Scientist: How does a nanobody cover a patch of greasy side chains on loops, strands and a helix, with glutamates along its edges? That is the problem at this site on FliW, a flagellar assembly factor from Bacillales.

The target sequence is: MEEGNTVSATTSVYHFEQGIPGFEHLHHFVFSDLEQELPIKLMQSVDDQEISLLIVNPFFFYPEYEWELSDSAKQELQIQTEQDIEIWSILTMATEPSEATINLLAPLVLNPNQMTGKQLILHDSTYSSRAPLNRT

The starting nanobody is: QVQLVESGGGLVQPGGSLRLSCVDSRSISRSFLDNWYRQAPGKERELVAALLPGVVLKYADSVKGRFTISRDNAKNTVYLQMRDLKPEDTAVYYCNLIFEEDIFNGPWGQGTQVTVSS

Colleague: Nonpolar surfaces need close-fitting partners, while charges need water or a polar neighbor. Structures and outcomes here are computed rather than measured, with each swap's effect inferred from a modelled interface. Numbering is sequential along each chain, not an antibody scheme. Each candidate is compared with the parent sequence, the best design so far.

Scientist: What happens with glutamate in place of Ala50 and arginine in place of Leu52, in the binder's CDR2?

Colleague: The candidate underperforms badly in silico. In the parent sequence, Ala50 touches target Leu38, and Leu52 meets target Phe61 and Leu133. No reliable placement emerges for the variant, but burying charges against those nonpolar groups is probably costly.

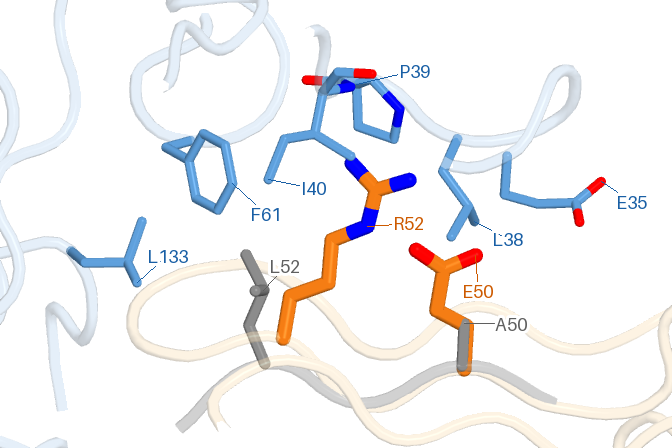
Glu50 and Arg52 are overlaid on the parent pose near target Leu38 and Phe61, with old side chains gray, new ones orange and target residues blue. Each close-up shows one of several predicted models, with close polar atoms joined by dashes; the text counts only contacts that most of the models share.

Scientist: And leucine in place of Arg30 with glutamate in place of Leu33, in CDR1?

Colleague: That is computed to be strongly unfavorable, and the docking becomes uncertain. Binder Arg30 has a salt bridge to target Glu96 and a hydrogen bond to the Thr95 backbone, which leucine cannot provide. Binder Glu33 also puts charge where leucine covers target Leu38. Either could matter.

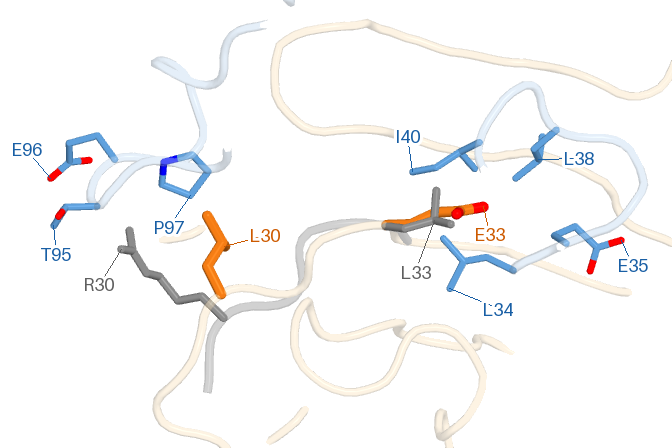
Leu30 and Glu33 are overlaid on the parent pose near target Leu38, Thr95 and Glu96.

Scientist: What about tyrosine in place of Leu33 and isoleucine in place of Leu57?

Colleague: This pair underperforms in silico. Binder Tyr33 meets target Leu34 and Ile40 instead of Leu38. Ile57, in CDR2, also leaves target Leu38 while keeping Pro39, Phe60 and Phe61. The pose moves, and binder Ala50 loses Leu38 too, so uncovering that leucine may be the cost.

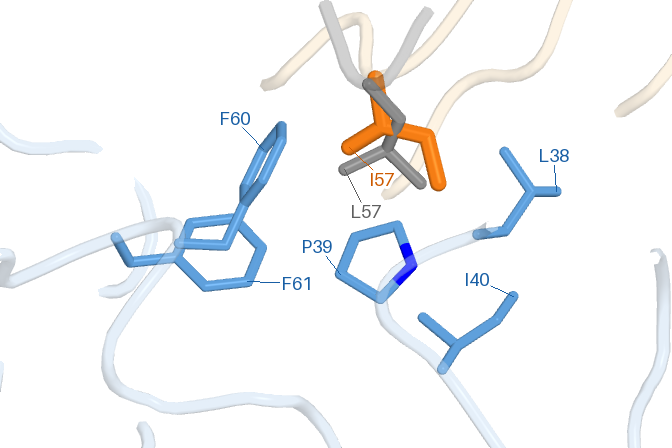
Ile57 is shown with target Leu38, Pro39, Ile40, Phe60 and Phe61.

Scientist: Suppose isoleucine in place of Leu57 comes with phenylalanine in place of Pro53?

Colleague: That outperforms the parent sequence in silico, and both swaps carry forward. Binder Phe53, in CDR2, keeps proline's contacts with target Met93 and Pro97 and also reaches Leu91, Ala100 and Leu133. Binder Ile57 holds target Leu38, Phe60 and Phe61. The ring plausibly fills a nonpolar hollow, though its contribution is not isolated.

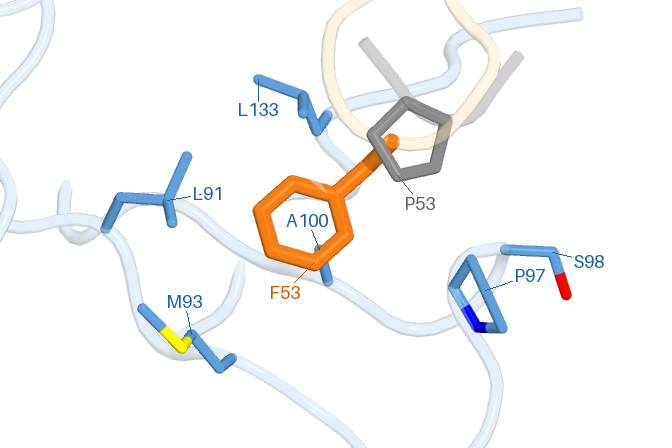
Phe53 is shown with target Leu91, Met93, Pro97, Ala100 and Leu133.

Scientist: How about glycine in place of Ala50 and isoleucine in place of Glu100, in CDR3?

Colleague: The computed result is essentially unchanged, so the parent sequence stays. Binder Gly50 gives up target Leu38, Ile100 touches target Met93 just as glutamate does, and binder Phe32 loses Met93. A greasier neighbor for that methionine brings no evident gain in this pairing.

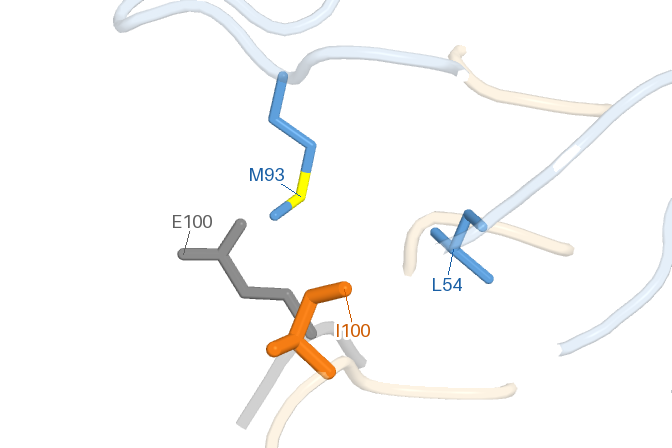
Ile100 is shown with target Leu54 and Met93.

Scientist: Take proline in place of Leu33, valine in place of Leu52, leucine in place of Phe53 and threonine in place of Phe104.

Colleague: The set is computed to be highly unfavorable, with no dependable pose. Each swap shrinks a binder side chain that covers nonpolar target surface: position 33 at Leu34 and Leu38, 52 at Ile40, 53 in the hollow and CDR3's 104 at Leu42. The combined loss may be too much.

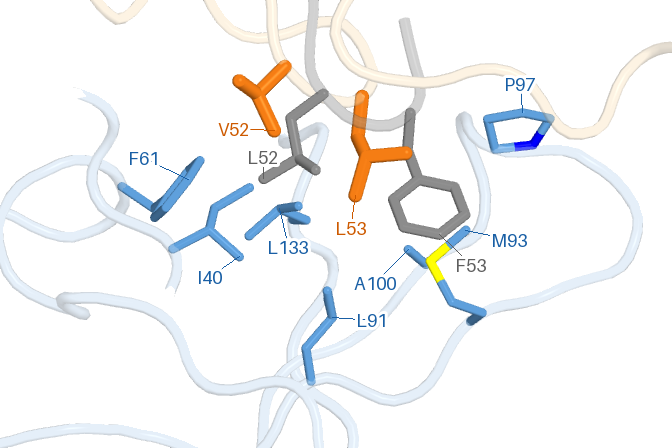
Leu53 and Val52 are shown with target Ile40, Leu91, Met93 and Leu133.

Scientist: And tyrosine in place of Phe32, proline in place of Phe53, tyrosine in place of Ile103 and tryptophan in place of Phe104?

Colleague: In silico, this candidate underperforms. Binder Pro53 retreats to target Met93 and Pro97, and Tyr32 in CDR1 loses target Leu34. The larger CDR3 rings keep target Leu42 and add Ser52 and Gly4, apparently without making up for the emptier hollow.

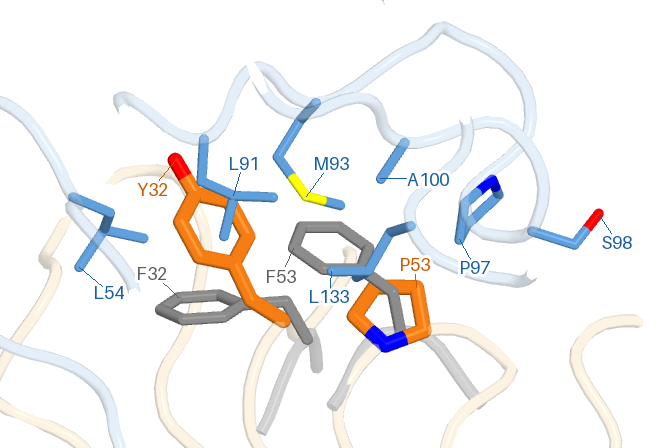
Pro53 and Tyr32 are shown with target Leu54, Leu91, Met93 and Pro97.

Scientist: What of isoleucine in place of Leu52, tryptophan in place of Phe53, tryptophan in place of Val55 and tyrosine in place of Phe104?

Colleague: It underperforms by a wide margin in silico. Binder Trp53 touches target Met93, Ala94 and Pro97 but misses Leu91, Ala100 and Leu133, suggesting that it fits the hollow poorly. Binder Ile52 loses target Ile40, Trp55 loses Leu133, and Tyr104 leaves Leu42. Added bulk yields less packing here.

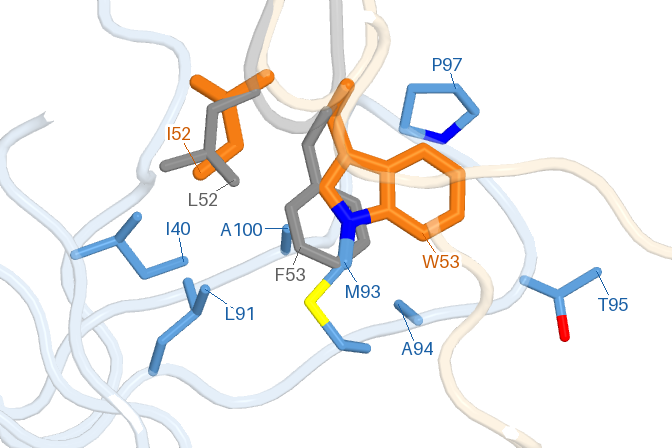
Trp53 and Ile52 are shown with target Ile40, Leu91, Met93, Ala94 and Pro97.

Scientist: In CDR1, what about isoleucine in place of Arg30 and leucine in place of Phe32?

Colleague: Those are computed to be unfavorable. Binder Ile30 keeps target Pro97, but Leu32 reaches only target Leu54, whereas phenylalanine also spans Leu34 and Met93. The salt bridge from binder Lys58 to target Glu37 disappears too. The ring's breadth may be what is missing.

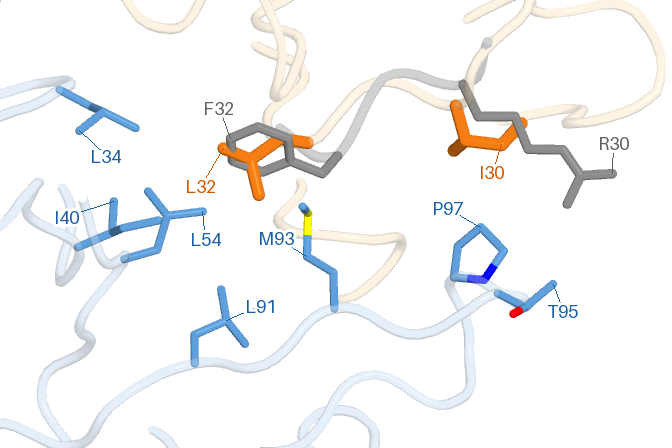
Leu32 and Ile30 are shown with target Leu34, Leu54, Met93 and Pro97.

Scientist: And isoleucine in place of both Leu52 and Phe53?

Colleague: That heavily underperforms in silico. Binder Ile53 loses target Leu91 but keeps the rest of the hollow, while Ile52 adds target Phe61. The contacts do not explain so large a drop. Branching next to the backbone might strain the loop.

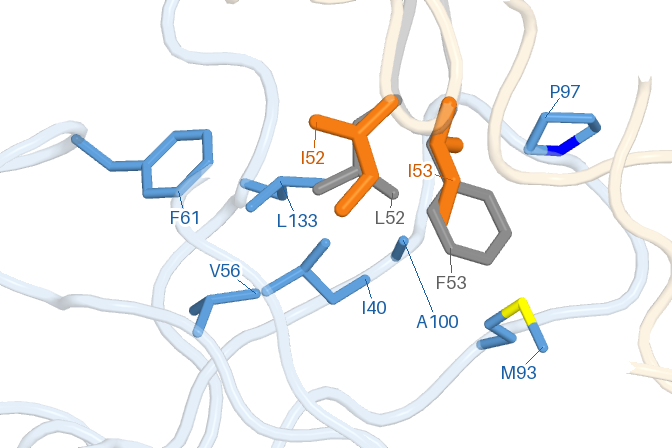
Ile52 and Ile53 are shown with target Ile40, Phe61, Met93 and Leu133.

Scientist: Consider phenylalanine in place of Arg30, methionine in place of Phe32, asparagine in place of Ile57 and glycine in place of Phe104.

Colleague: Together they are computed to be very unfavorable. Binder Phe30 adds target Glu96, but Met32 keeps only target Leu54, and Asn57 and Gly104 lose steady contact. The pose shifts, loosening the binder framework: Tyr37 loses packing with target Glu35, and Leu47 with Glu37 and Leu38. These scattered losses probably add up.

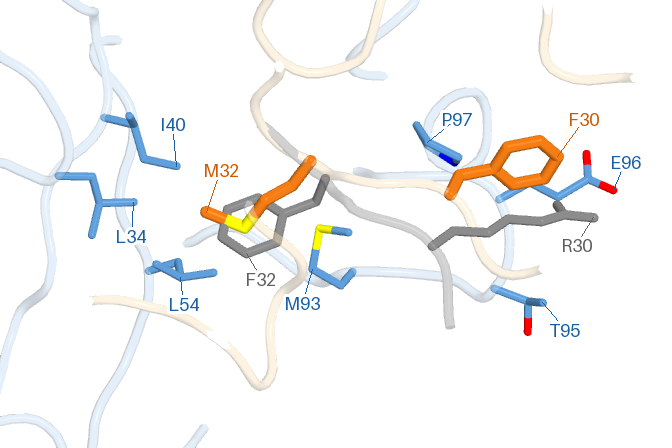
Met32 and Phe30 are shown with target Leu34, Leu54, Met93, Glu96 and Pro97.

Scientist: What about phenylalanine in place of Arg30, glycine in place of Leu52, isoleucine in place of Phe53 and leucine in place of Glu100?

Colleague: This candidate underperforms severely in silico, and its placement is unresolved. Glycine removes the binder side chain lying against target Ile40 and Leu133, just as the neighboring ring goes. Extra hydrophobicity at binder positions 30 and 100 does not rescue it.

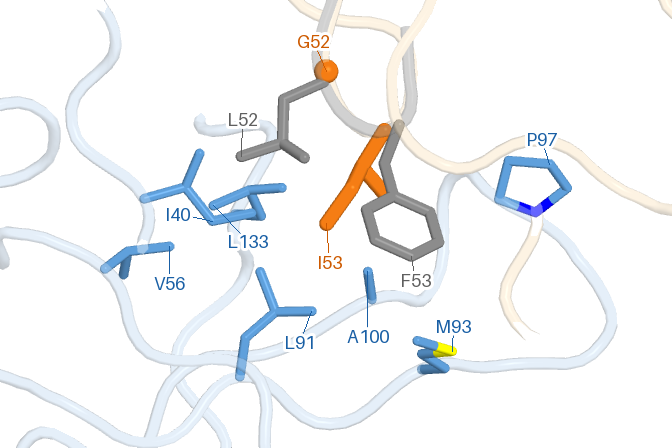
Ile53 and Gly52 are overlaid on the parent pose near target Ile40, Leu91 and Leu133.

Scientist: And just isoleucine in place of Leu52 with tryptophan in place of Phe53?

Colleague: The pair is computed to be strongly unfavorable, even without the earlier swaps at 55 and 104. Binder Trp53 donates a hydrogen bond to the target's Ala94 backbone but again misses Leu91, Ala100 and Leu133. Binder Ile52 gains target Phe61 and Leu91 and loses Leu133. The hydrogen bond seems a poor trade for that packing, although Ile52 could share the blame.

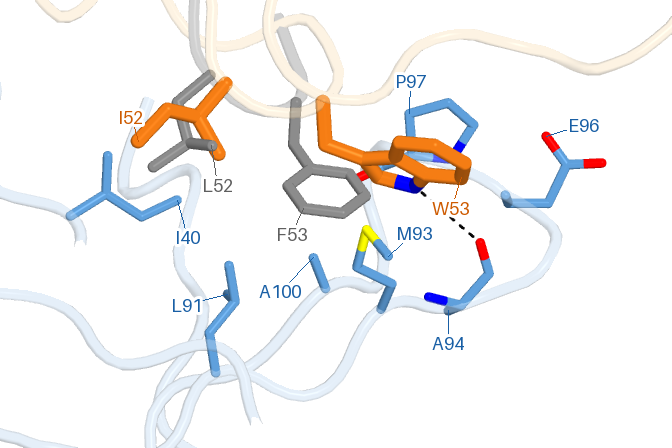
Trp53 and Ile52 are shown with target Ile40, Leu91, Met93, Ala94 and Pro97.

Scientist: How about glutamate in place of Gly54, isoleucine in place of Val55, leucine in place of Ile103 and proline in place of Phe104?

Colleague: These are computed to be favorable, and all enter the parent sequence. Binder Glu54 reaches target Pro97, where glycine has no steady contact, and Ile55 keeps Leu133 and Asn134. Binder Leu103 moves from target Leu42 to Leu34 and Leu54, while Pro104 only grazes Leu34 and Leu42. Proline may reshape CDR3 to seat the leucine, but no swap is isolated.

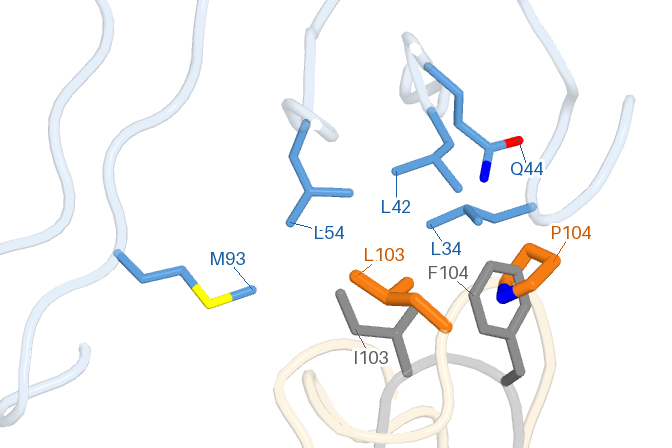
Leu103 and Pro104 are shown with target Leu34, Leu42 and Leu54.

Scientist: Then valine in place of Ile55 and proline in place of Ile57?

Colleague: The candidate outperforms in silico and becomes the parent sequence. Binder Val55 trades target Leu133 for Ser98 and keeps Asn134. Binder Pro57 has no steady contact, giving up target Leu38, Phe60 and Phe61, though binder Val56 and Lys58 now cover those. The contacts alone do not explain the gain; proline may favor a better-fitting backbone.

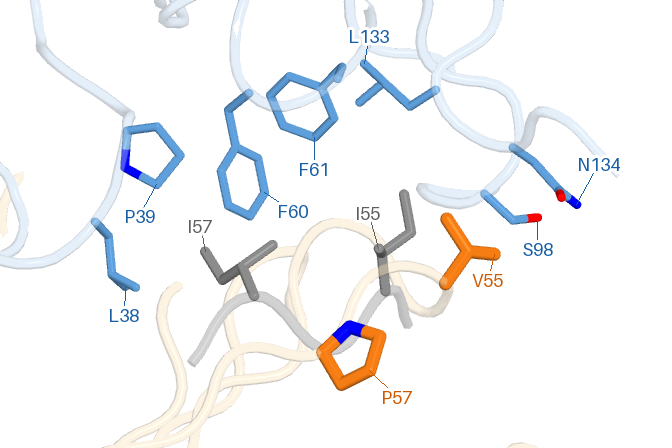
Val55 and Pro57 are shown with target Leu38, Phe60, Phe61, Ser98 and Asn134.

Scientist: What about glycine in place of both Phe53 and Glu54, and tyrosine in place of both Asp102 and Pro104?

Colleague: That is computed to be highly unfavorable, without a trustworthy pose. The binder's glycines remove the ring from the hollow and the contact with target Pro97, and probably loosen CDR2. The tyrosines replace residues that make little or no contact.

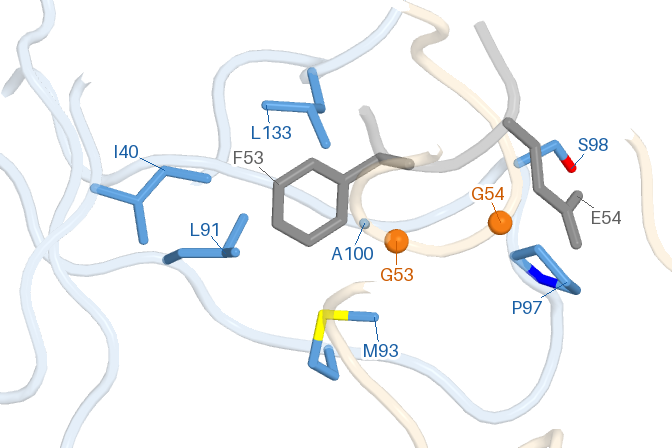
Gly53 and Gly54 are shown with target Ile40, Leu91, Met93, Pro97 and Leu133.

Scientist: And phenylalanine in place of Ser31, arginine in place of Phe32, and leucine in place of both Pro104 and Asn105?

Colleague: It underperforms in silico. Binder Phe31, replacing a serine that brushes target Pro97, takes over target Leu34, Leu54 and Met93, while Arg32 has no steady partner. The new leucines contribute little contact. That patch seems to attract a ring, but moving it may disturb CDR1, since binder Arg30 leaves target Glu96 and Pro97.

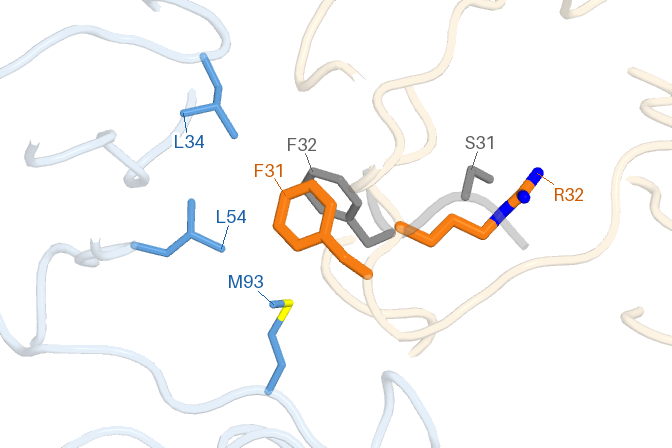
Phe31 and Arg32 are shown with target Leu34, Leu54 and Met93, with the old binder overlaid on the new pose.

Scientist: What about leucine in place of Arg30 and isoleucine in place of Leu33?

Colleague: The swaps are computed to be unfavorable. Binder Leu30 keeps target Pro97 but loses Glu96, and Ile33 keeps target Leu38 and Ile40 but loses Leu34. Binder Glu54 also ends up near target Glu96, so their repulsion may count for more without arginine's positive charge.

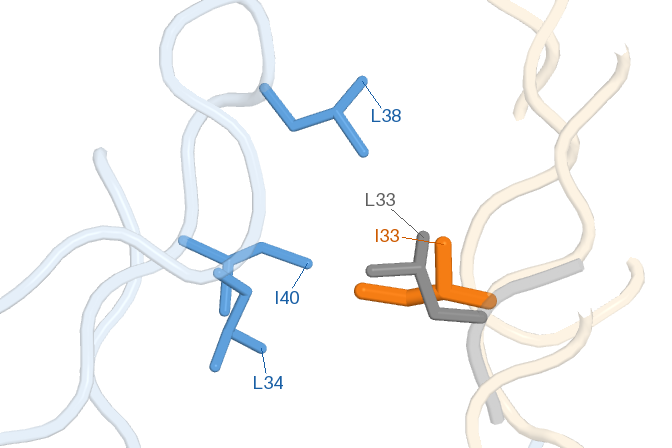
Ile33 is shown with target Leu34, Leu38 and Ile40.

Scientist: Which design is best overall?

Colleague: The one with Phe53, Glu54, Pro57, Leu103 and Pro104, with Val55 restored. It far outperforms the starting nanobody in silico, and its interface is predicted with confidence, though real binding is unknown.

Its sequence is: QVQLVESGGGLVQPGGSLRLSCVDSRSISRSFLDNWYRQAPGKERELVAALLFEVVPKYADSVKGRFTISRDNAKNTVYLQMRDLKPEDTAVYYCNLIFEEDLPNGPWGQGTQVTVSS

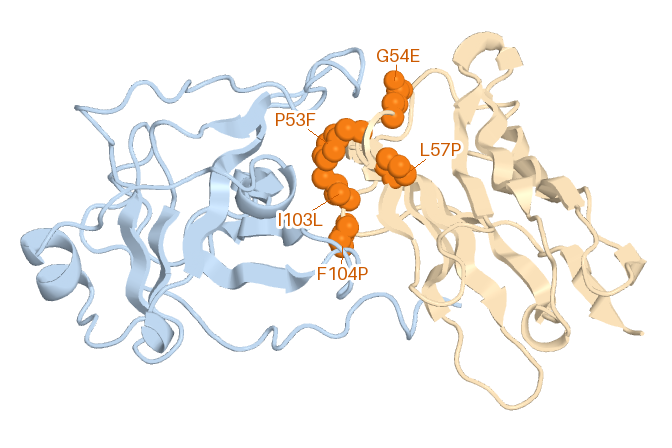
The final complex shows the target in pale blue, the binder in pale orange and side chains that differ from the start as orange spheres.

Scientist: So what does this target want from a binder?

Colleague: The predictions favor fitted nonpolar side chains. Binder Phe53 fills the hollow of target Ile40, Leu91, Met93, Ala100 and Leu133, with binder Leu52 alongside on Pro39 and Ile40. Binder Phe32 and Leu103 cover target Leu34 and Leu54, while Leu33 spans Leu34, Leu38 and Ile40, and Val56 meets Phe60 and Phe61. At the edges, they favor binder Arg30 near target Glu96, with Tyr37 and Lys58 hydrogen bonding to target Glu35 and the Glu37 backbone. Proline is accommodated at binder positions 57 and 104.

They argue against charges on the greasy patches, replacing the binder's rings at 32 and 53, altering Leu33 or Leu52, and trading Arg30 for a nonpolar residue. Because the swaps come in groups, each single-position preference remains an inference.